# Ranking variants of a minibinder against a Knr4/Smi1-like protein

The target is a Knr4/Smi1-like domain-containing protein from Bacteroidota: MTHIEEILAKYEVPRRTGLANSTIEEVEVKTGISLPKDYTDFLTNYQGFEKLIGEEYVQLWDLEDLVEQNEGYLILENLPATIGIGSNGAGELIALERVNEEEVKVVLTPFVDLSQDYHIPIGDSFTDFLQRLDKGQEWFDEAEG

The starting design is a 69-residue minibinder: SIFFQLKMSPVTREKFESLAEKVQELAKEDGLGEVENLTLEELQELMSRILPVGPDFVEDFSDFVKLRQ

This is the structural model for those sequences.
Amino acid sequence: MTHIEEILAKYEVPRRTGLANSTIEEVEVKTGISLPKDYTDFLTNYQGFEKLIGEEYVQLWDLEDLVEQNEGYLILENLPATIGIGSNGAGELIALERVNEEEVKVVLTPFVDLSQDYHIPIGDSFTDFLQRLDKGQEWFDEAEG
Amino acid sequence: SIFFQLKMSPVTREKFESLAEKVQELAKEDGLGEVENLTLEELQELMSRILPVGPDFVEDFSDFVKLRQ
């Protein structure tokens, strides 16, 4: 069981129960953004969900909804090399920003004004993002370690 | 600790305050009531005139305007 699978099981994230109507390749073609393997493993084996993970509320969109959500919020038009993957339920976008062919980071940014200037780094990978939350790290806890 | 406050960045809170002012102006022009009393359908329609919105974001905004009183 991978680190991600341990966390997802702990928080009872529902597994995917059938074939998705979208594929990883279709998402990558339509968005122009290559997705990291740990995130694509999540997309293919689990459903999108809304859960409290550690101290933070997390909504992650389902594979079938990614293109529509990114198009509807104009994420791809406003954020370079960035695909939205969910929200914190408080008006903040959770997104993957592709840094280069080998590196992504997870960022949090306001839906109302999509700009790299407002990005808050919340993970060095999809796995790290979940691990930070599972350890109890908060989005805005700058004064506590 | 207290779980009643909505956790959001200071930037998002400032933007929500500004958005609430704009939505209230549009509601007034349409002959509608106070922004905190609008239905989600009414909010989505007004907000969509200002920015691209999905239903989840409209719910977040609705919660904000109701809680700020």

The site runs from a target helix bearing Gln69, Gly72 and Tyr73, across the hydrophobic Phe111 and Val112, to a loop from Asn88 to Gly91 whose small residues leave the backbone accessible. Acidic residues surround it, including Glu50, Glu56, Glu92 and Asp113. The binder meets it with an N-terminal loop, its first and third helices, and the loop leading into the third.

All structures and binding outcomes here are computed rather than measured. Each step is compared with the parent sequence, meaning the best design up to that point.

## Step 1: L6I, F16M and G54N

With L6I, F16M and G54N, predicted binding is probably indistinguishable from that of the parent sequence. The binder's Gly54 hydrogen-bonds through its backbone to target Tyr73, while Asn54 bonds to Gln69 as well as Tyr73. In the first helix, Met16 gives up the contact of Phe16 with target Gly91, and binder residue 6 stays unengaged. Gains and losses may cancel, and none of the changes is kept.

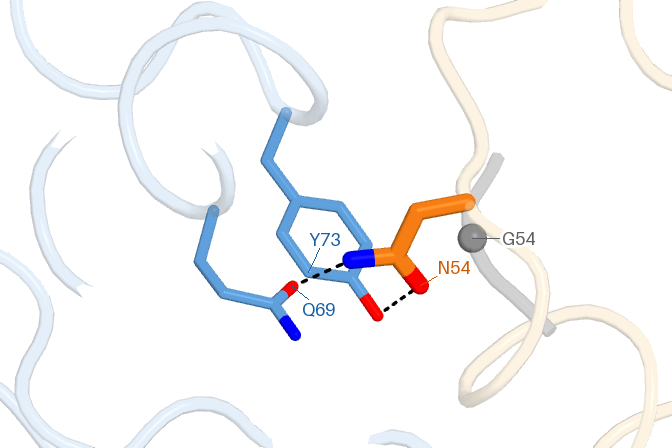
G54N beside target Gln69 and Tyr73, with the old side chain gray, the new one orange and target residues blue. Dashes in these pictures mark polar contacts in a single prediction; some don't hold up in repeat predictions, and the text doesn't count them.

## Step 2: G54F

Once G54F is made, the binder is expected to grip about as tightly as the parent sequence. The new ring lies against target Gln69, Gly72 and Tyr73, but the loop's backbone hydrogen bond to Tyr73 disappears. The trade looks even, and Gly54 stays.

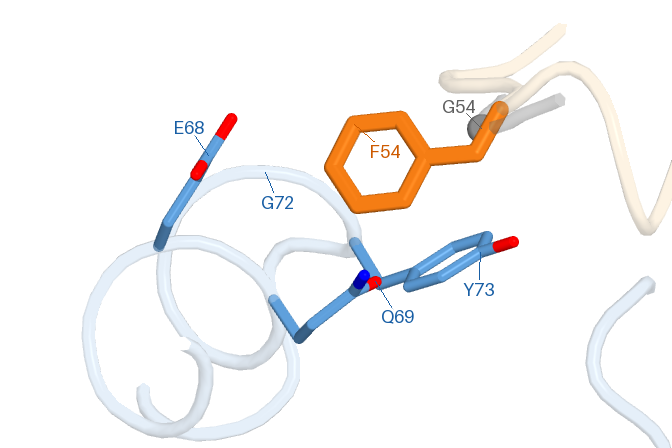
G54F with target Glu68, Gln69, Gly72 and Tyr73.

## Step 3: G54I

G54I renders the modelled binder less sticky toward the target. Where glycine bonds to target Tyr73, the isoleucine variant cannot be placed reliably. Since asparagine and phenylalanine are tolerated, size is an unlikely cause; branching at the beta carbon may strain this binder loop. Glycine is retained.

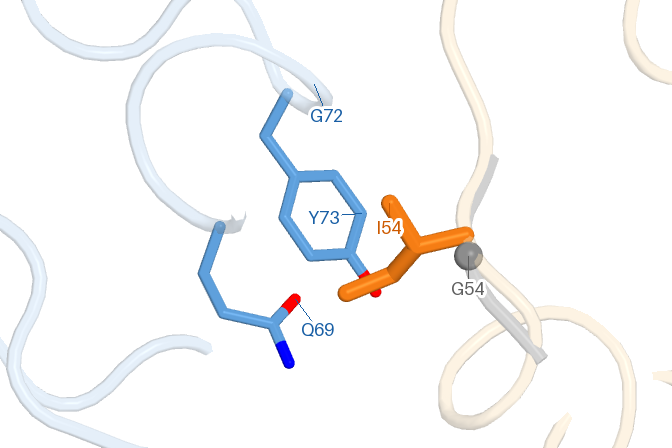
G54I with target Gln69, Gly72 and Tyr73.

## Step 4: L6P

In the L6P variant, predicted recognition of the target roughly equals that of the parent sequence. The binder's Leu6 has no lasting partner, whereas Pro6 rests on target Tyr57 and Gly89, and nearby binder residues Phe4 and Lys7 gain contacts too. This extra packing by the N-terminal loop brings no evident benefit, and the change is dropped.

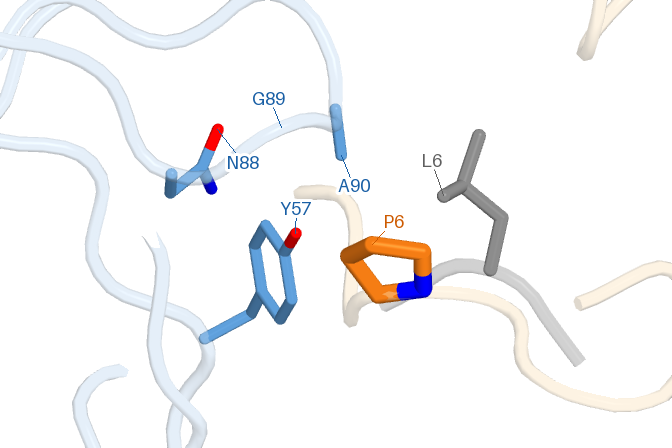
L6P with target Tyr57, Asn88, Gly89 and Ala90, the old binder overlaid on the new pose.

## Step 5: L51R

L51R is predicted to bind more tightly than the parent sequence. The binder's Leu51 leans on target Val112, while Arg51 hydrogen-bonds to the backbone of Phe111 and Val112. A long hydrogen-bond donor plausibly suits these carbonyls on an acidic surface.

The binder also shifts. Its Thr12, Leu19 and Pro55 now meet target Pro110, Val112 and Gly72, respectively, while its Pro52 leaves target Tyr73 and its Ser9 loses a backbone bond to target Glu92. The gain may partly reflect this reseating. L51R is carried forward.

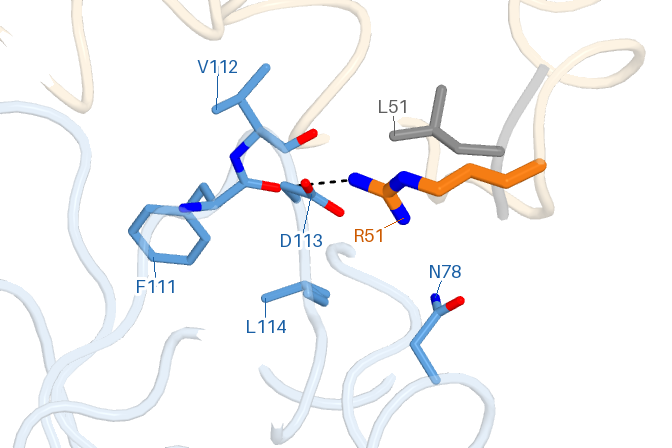
L51R with target Asn78, Phe111, Val112 and Asp113, the old binder overlaid on the new pose.

## Step 6: F3V, F4A and K15W

Once F3V, F4A and K15W are made, the binder is expected to grip far more loosely. In the parent sequence, Phe3 and Phe4 lie by target Gly89 and Gly91, and the binder's Lys15 forms a salt bridge with target Asp113. The variant has no dependable pose. Losing the salt bridge could matter, but so could losing either ring, and all three changes are discarded.

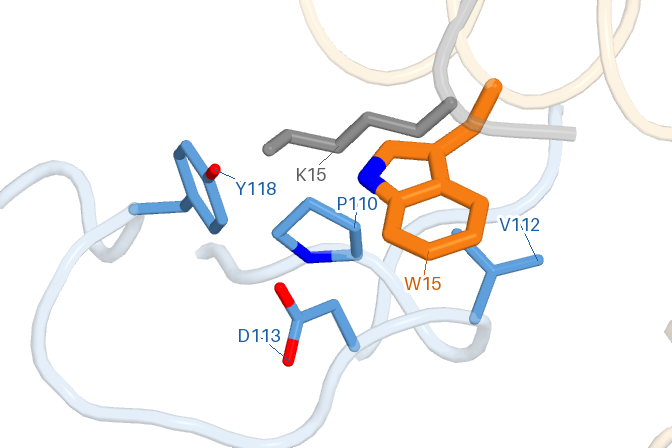
K15W with target Pro110, Val112, Asp113 and Tyr118.

## Step 7: D56N

D56N makes the binder stickier in the prediction. Early in the third helix, Asn56 preserves the aspartate's backbone bond to target Gly72 and its packing against Gly72 and Tyr73, and adds a hydrogen bond to Gln69. That bond may help, as may shedding a negative charge against an acidic target. D56N joins the parent sequence.

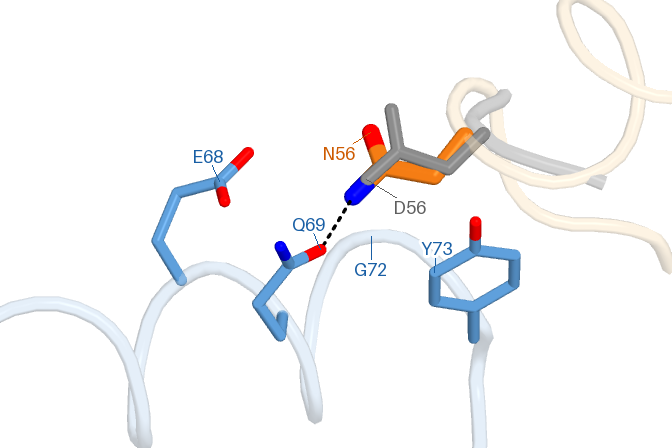
D56N with target Glu68, Gln69, Gly72 and Tyr73.

## Step 8: L6F, N56F and F57L

In the variant with L6F, N56F and F57L, computed recognition is about level with the parent sequence. The binder's Phe56 exchanges the hydrogen bond to target Gln69 for packing against Glu68 and Gln69. Its Leu57 touches target Tyr73, Phe111 and Val112 just as Phe57 does, and its residue 6 remains free. The result fits the idea that neutrality matters at position 56, though the changes are not separated. None is adopted.

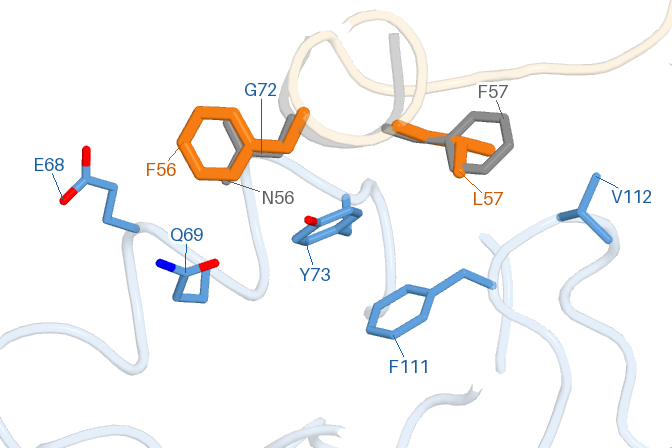
N56F and F57L with target Glu68, Gln69, Gly72, Tyr73, Phe111 and Val112.

## Step 9: K15V

K15V comes out looser than the parent sequence in predicted binding. From the first helix, Lys15 lies along target Val112, Asp113 and Tyr118 and pairs its charge with Asp113. Valine reaches only Val112, which suggests that length, positive charge or both are useful here. The lysine stays.

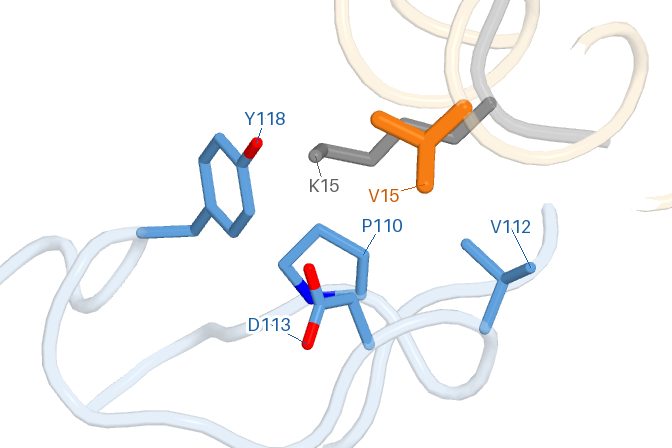
K15V with target Pro110, Val112, Asp113 and Tyr118.

## Step 10: F57I

With F57I in place, the expected grip is far looser. Both side chains reach from the third helix to target Tyr73, Phe111 and Val112, and the only contact lost is between binder Met8 and target Ala90, so the contacts hardly explain the size of the drop. Perhaps beta-branched isoleucine fits the helix or the patch less well than phenylalanine or leucine. Phe57 is retained.

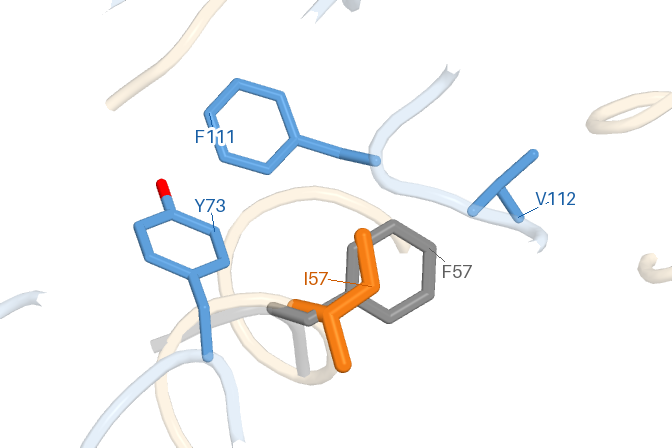
F57I with target Tyr73, Phe111 and Val112.

## Step 11: K7T

K7T leaves the modelled binder about as sticky as before. In this pose, either residue in the N-terminal loop only grazes target Ala90, so there seems little to lose or gain. The parent sequence keeps Lys7.

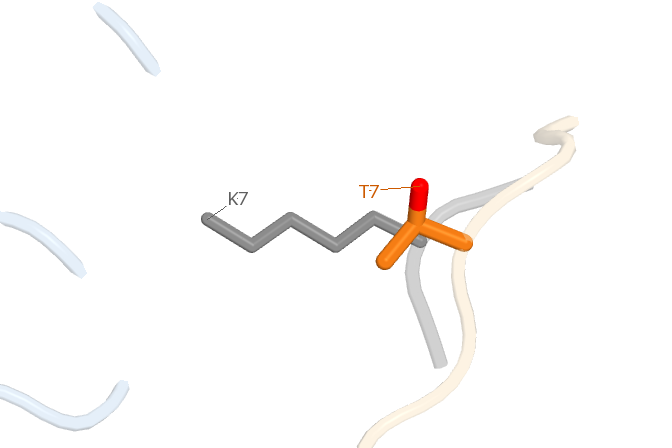
K7T, with no target residue near enough to be drawn.

## Step 12: R51Q, F57Y and D60H

In the variant with R51Q, F57Y and D60H, predicted recognition is far poorer. The parent sequence uses Arg51 to bond to the backbone of target Val112, Phe57 to cover the hydrophobic patch, and Asp60 to bond to target Tyr73. With all three altered, no trustworthy arrangement of the complex emerges. No single change can be blamed, and the set is dropped.

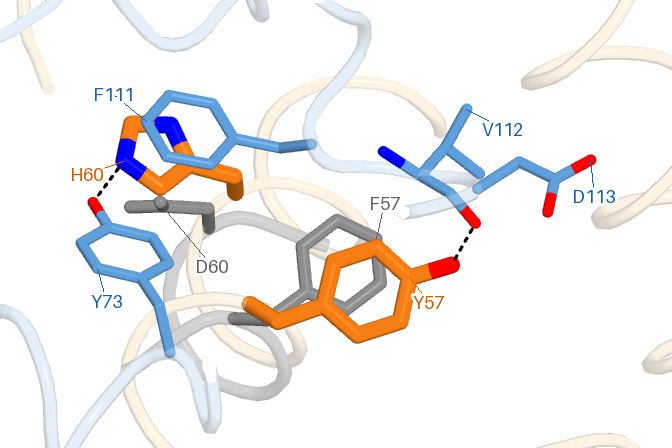
F57Y and D60H with target Tyr73, Phe111, Val112 and Asp113.

## Step 13: V11E

V11E is probably indistinguishable from the parent sequence in computed affinity. Neither valine nor glutamate holds a consistent target contact from this spot in the first helix, which may be why the added charge is tolerated. The binder's Lys15 loses some packing against target Asp113 without apparent cost. Val11 remains in the binder.

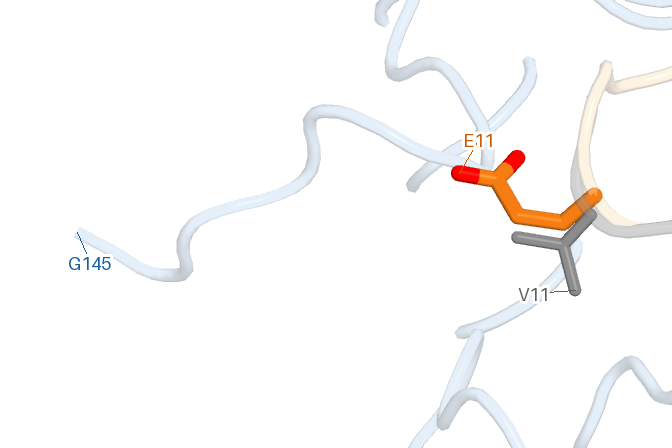
V11E with target Gly145.

## Step 14: D60I

Once D60I is made, the predicted grip is much the same. In the third helix, Asp60 touches and hydrogen-bonds to target Tyr73, while isoleucine rests against Tyr73 and Phe111. Hydrophobic contact appears to compensate for the lost bond, and the change is not taken up.

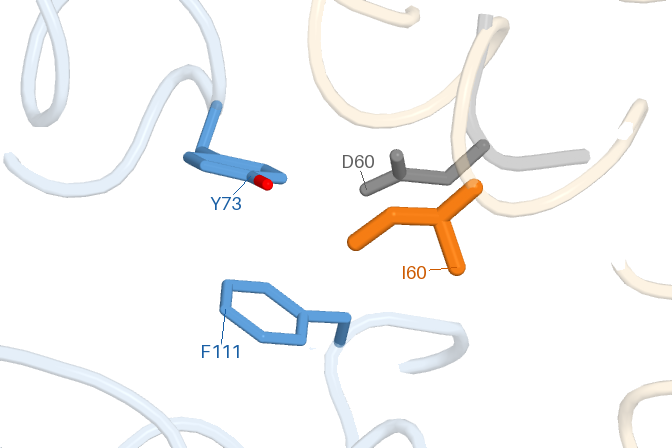
D60I with target Tyr73 and Phe111.

## Step 15: F3Y

F3Y is predicted to make the binder neither more nor less sticky. Its Phe3 only brushes target Gly89 and Ala90, and tyrosine finds no stable partner. The ring seems too loosely engaged in this parent sequence for a hydroxyl to matter, and phenylalanine stays.

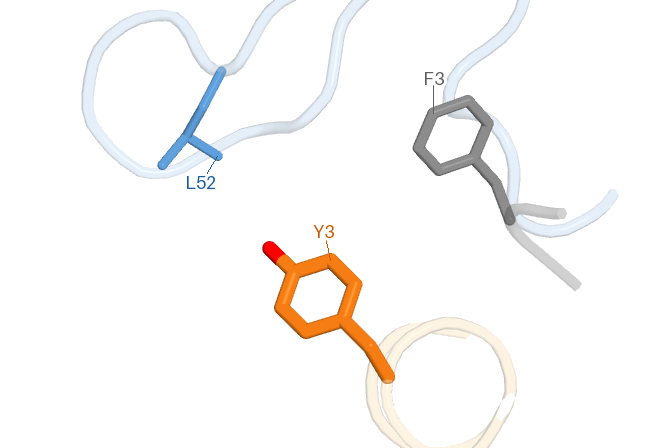
F3Y with target Leu52, the old binder overlaid on the new pose.

## Step 16: I2N, F4G and L6G

In the variant with I2N, F4G and L6G, predicted recognition improves over the parent sequence. The three old hydrophobic side chains make little or no target contact. Now binder Asn2 hydrogen-bonds to target Glu50, while binder Gly4 and Gly6 pair backbone to backbone with target Gly89 and Asn88. Further along, the backbones of binder Lys7 and Ser9 bond to target Asn88 and Glu92.

Glycine's flexibility may let the two loops lie close enough to pair, although the individual contributions are unresolved. All three changes are carried forward.

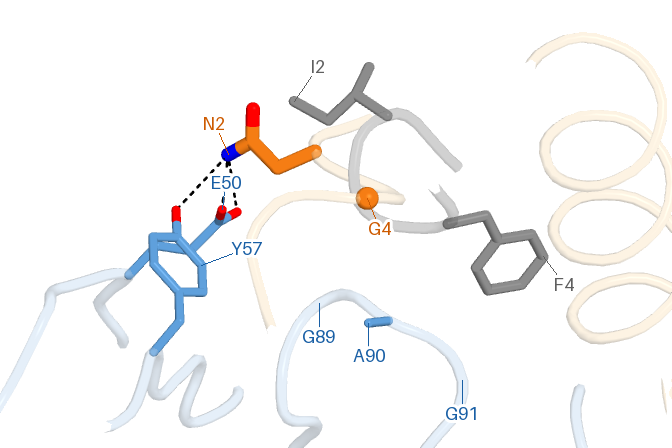
I2N and F4G with target Glu50, Tyr57, Gly89, Ala90 and Gly91.

## Step 17: V53P

V53P is hard to tell from the parent sequence in predicted binding. Both residues merely skim target Leu74 from the loop before the third helix. Nearby, binder Arg51 swaps its bond to the backbone of target Val112 for a hydrogen bond to Asn78 and a salt bridge with Asp113, apparently a fair exchange. The valine is kept.

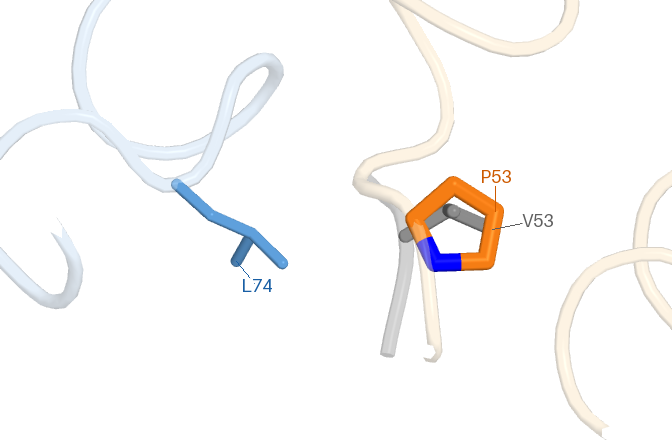
V53P with target Leu74.

## Step 18: F3L

Once F3L is made, the binder is expected to grip far more loosely. In the current parent sequence, Phe3 lies across target Ala90 and Gly91, whereas leucine reaches only Ala90. The backbone bonds from binder Gly6 and Ser9 to target Asn88 and Glu92 also disappear. The ring, scarcely engaged when tyrosine is tried in step 15, now seems to brace the loop. The change is rejected.

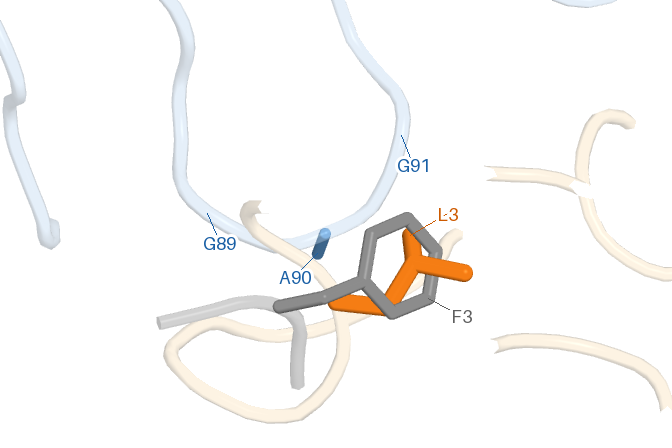
F3L with target Gly89, Ala90 and Gly91.

## The final design

The best design is that of step 16, which carries I2N, F4G, L6G, L51R and D56N: SNFGQGKMSPVTREKFESLAEKVQELAKEDGLGEVENLTLEELQELMSRIRPVGPNFVEDFSDFVKLRQ

It ranks far above the start in predicted binding, and its interface is modelled with confidence.

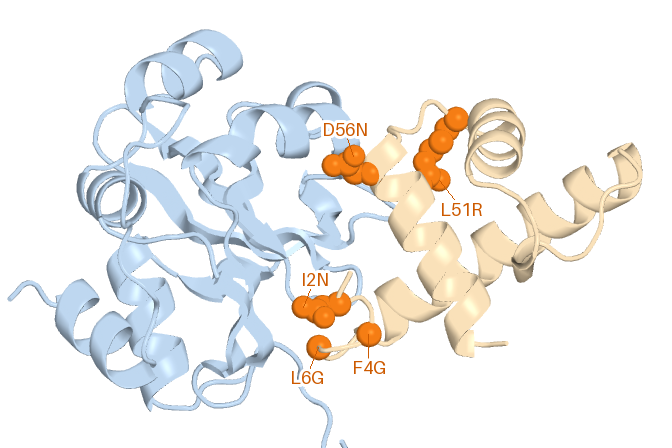
The whole final complex, with the target pale blue, the binder pale orange and side chains that differ from the start as orange spheres.

## What this target wants

The predictions favor an N-terminal binder loop that pairs with the backbone of target Asn88 and Gly89. Binder Asn2, Gly4 and Gly6 support this as a group, with Phe3 lying over target Ala90 and Gly91. In that arrangement, binder Lys7 forms salt bridges with target Glu56 and Glu138, and binder Ser9 and Thr12 bond to target Glu92.

Around target Val112 and Asp113, they favor long, positive binder side chains, Lys15 and Arg51. Against the target's Tyr73 helix, they favor a neutral Asn56, with Phe57 beside it spanning target Tyr73, Phe111 and Val112. Leucine at 57 is tolerated in the one combination tried.

The changes to avoid are isoleucine at binder position 54 or 57, valine at 15, and leucine at 3 once the loops are paired. Positions 11, 53 and 60 accept the single changes tried without predicted gain, and extra packing, as with Pro6 or Phe54, is not enough by itself to raise the computed affinity.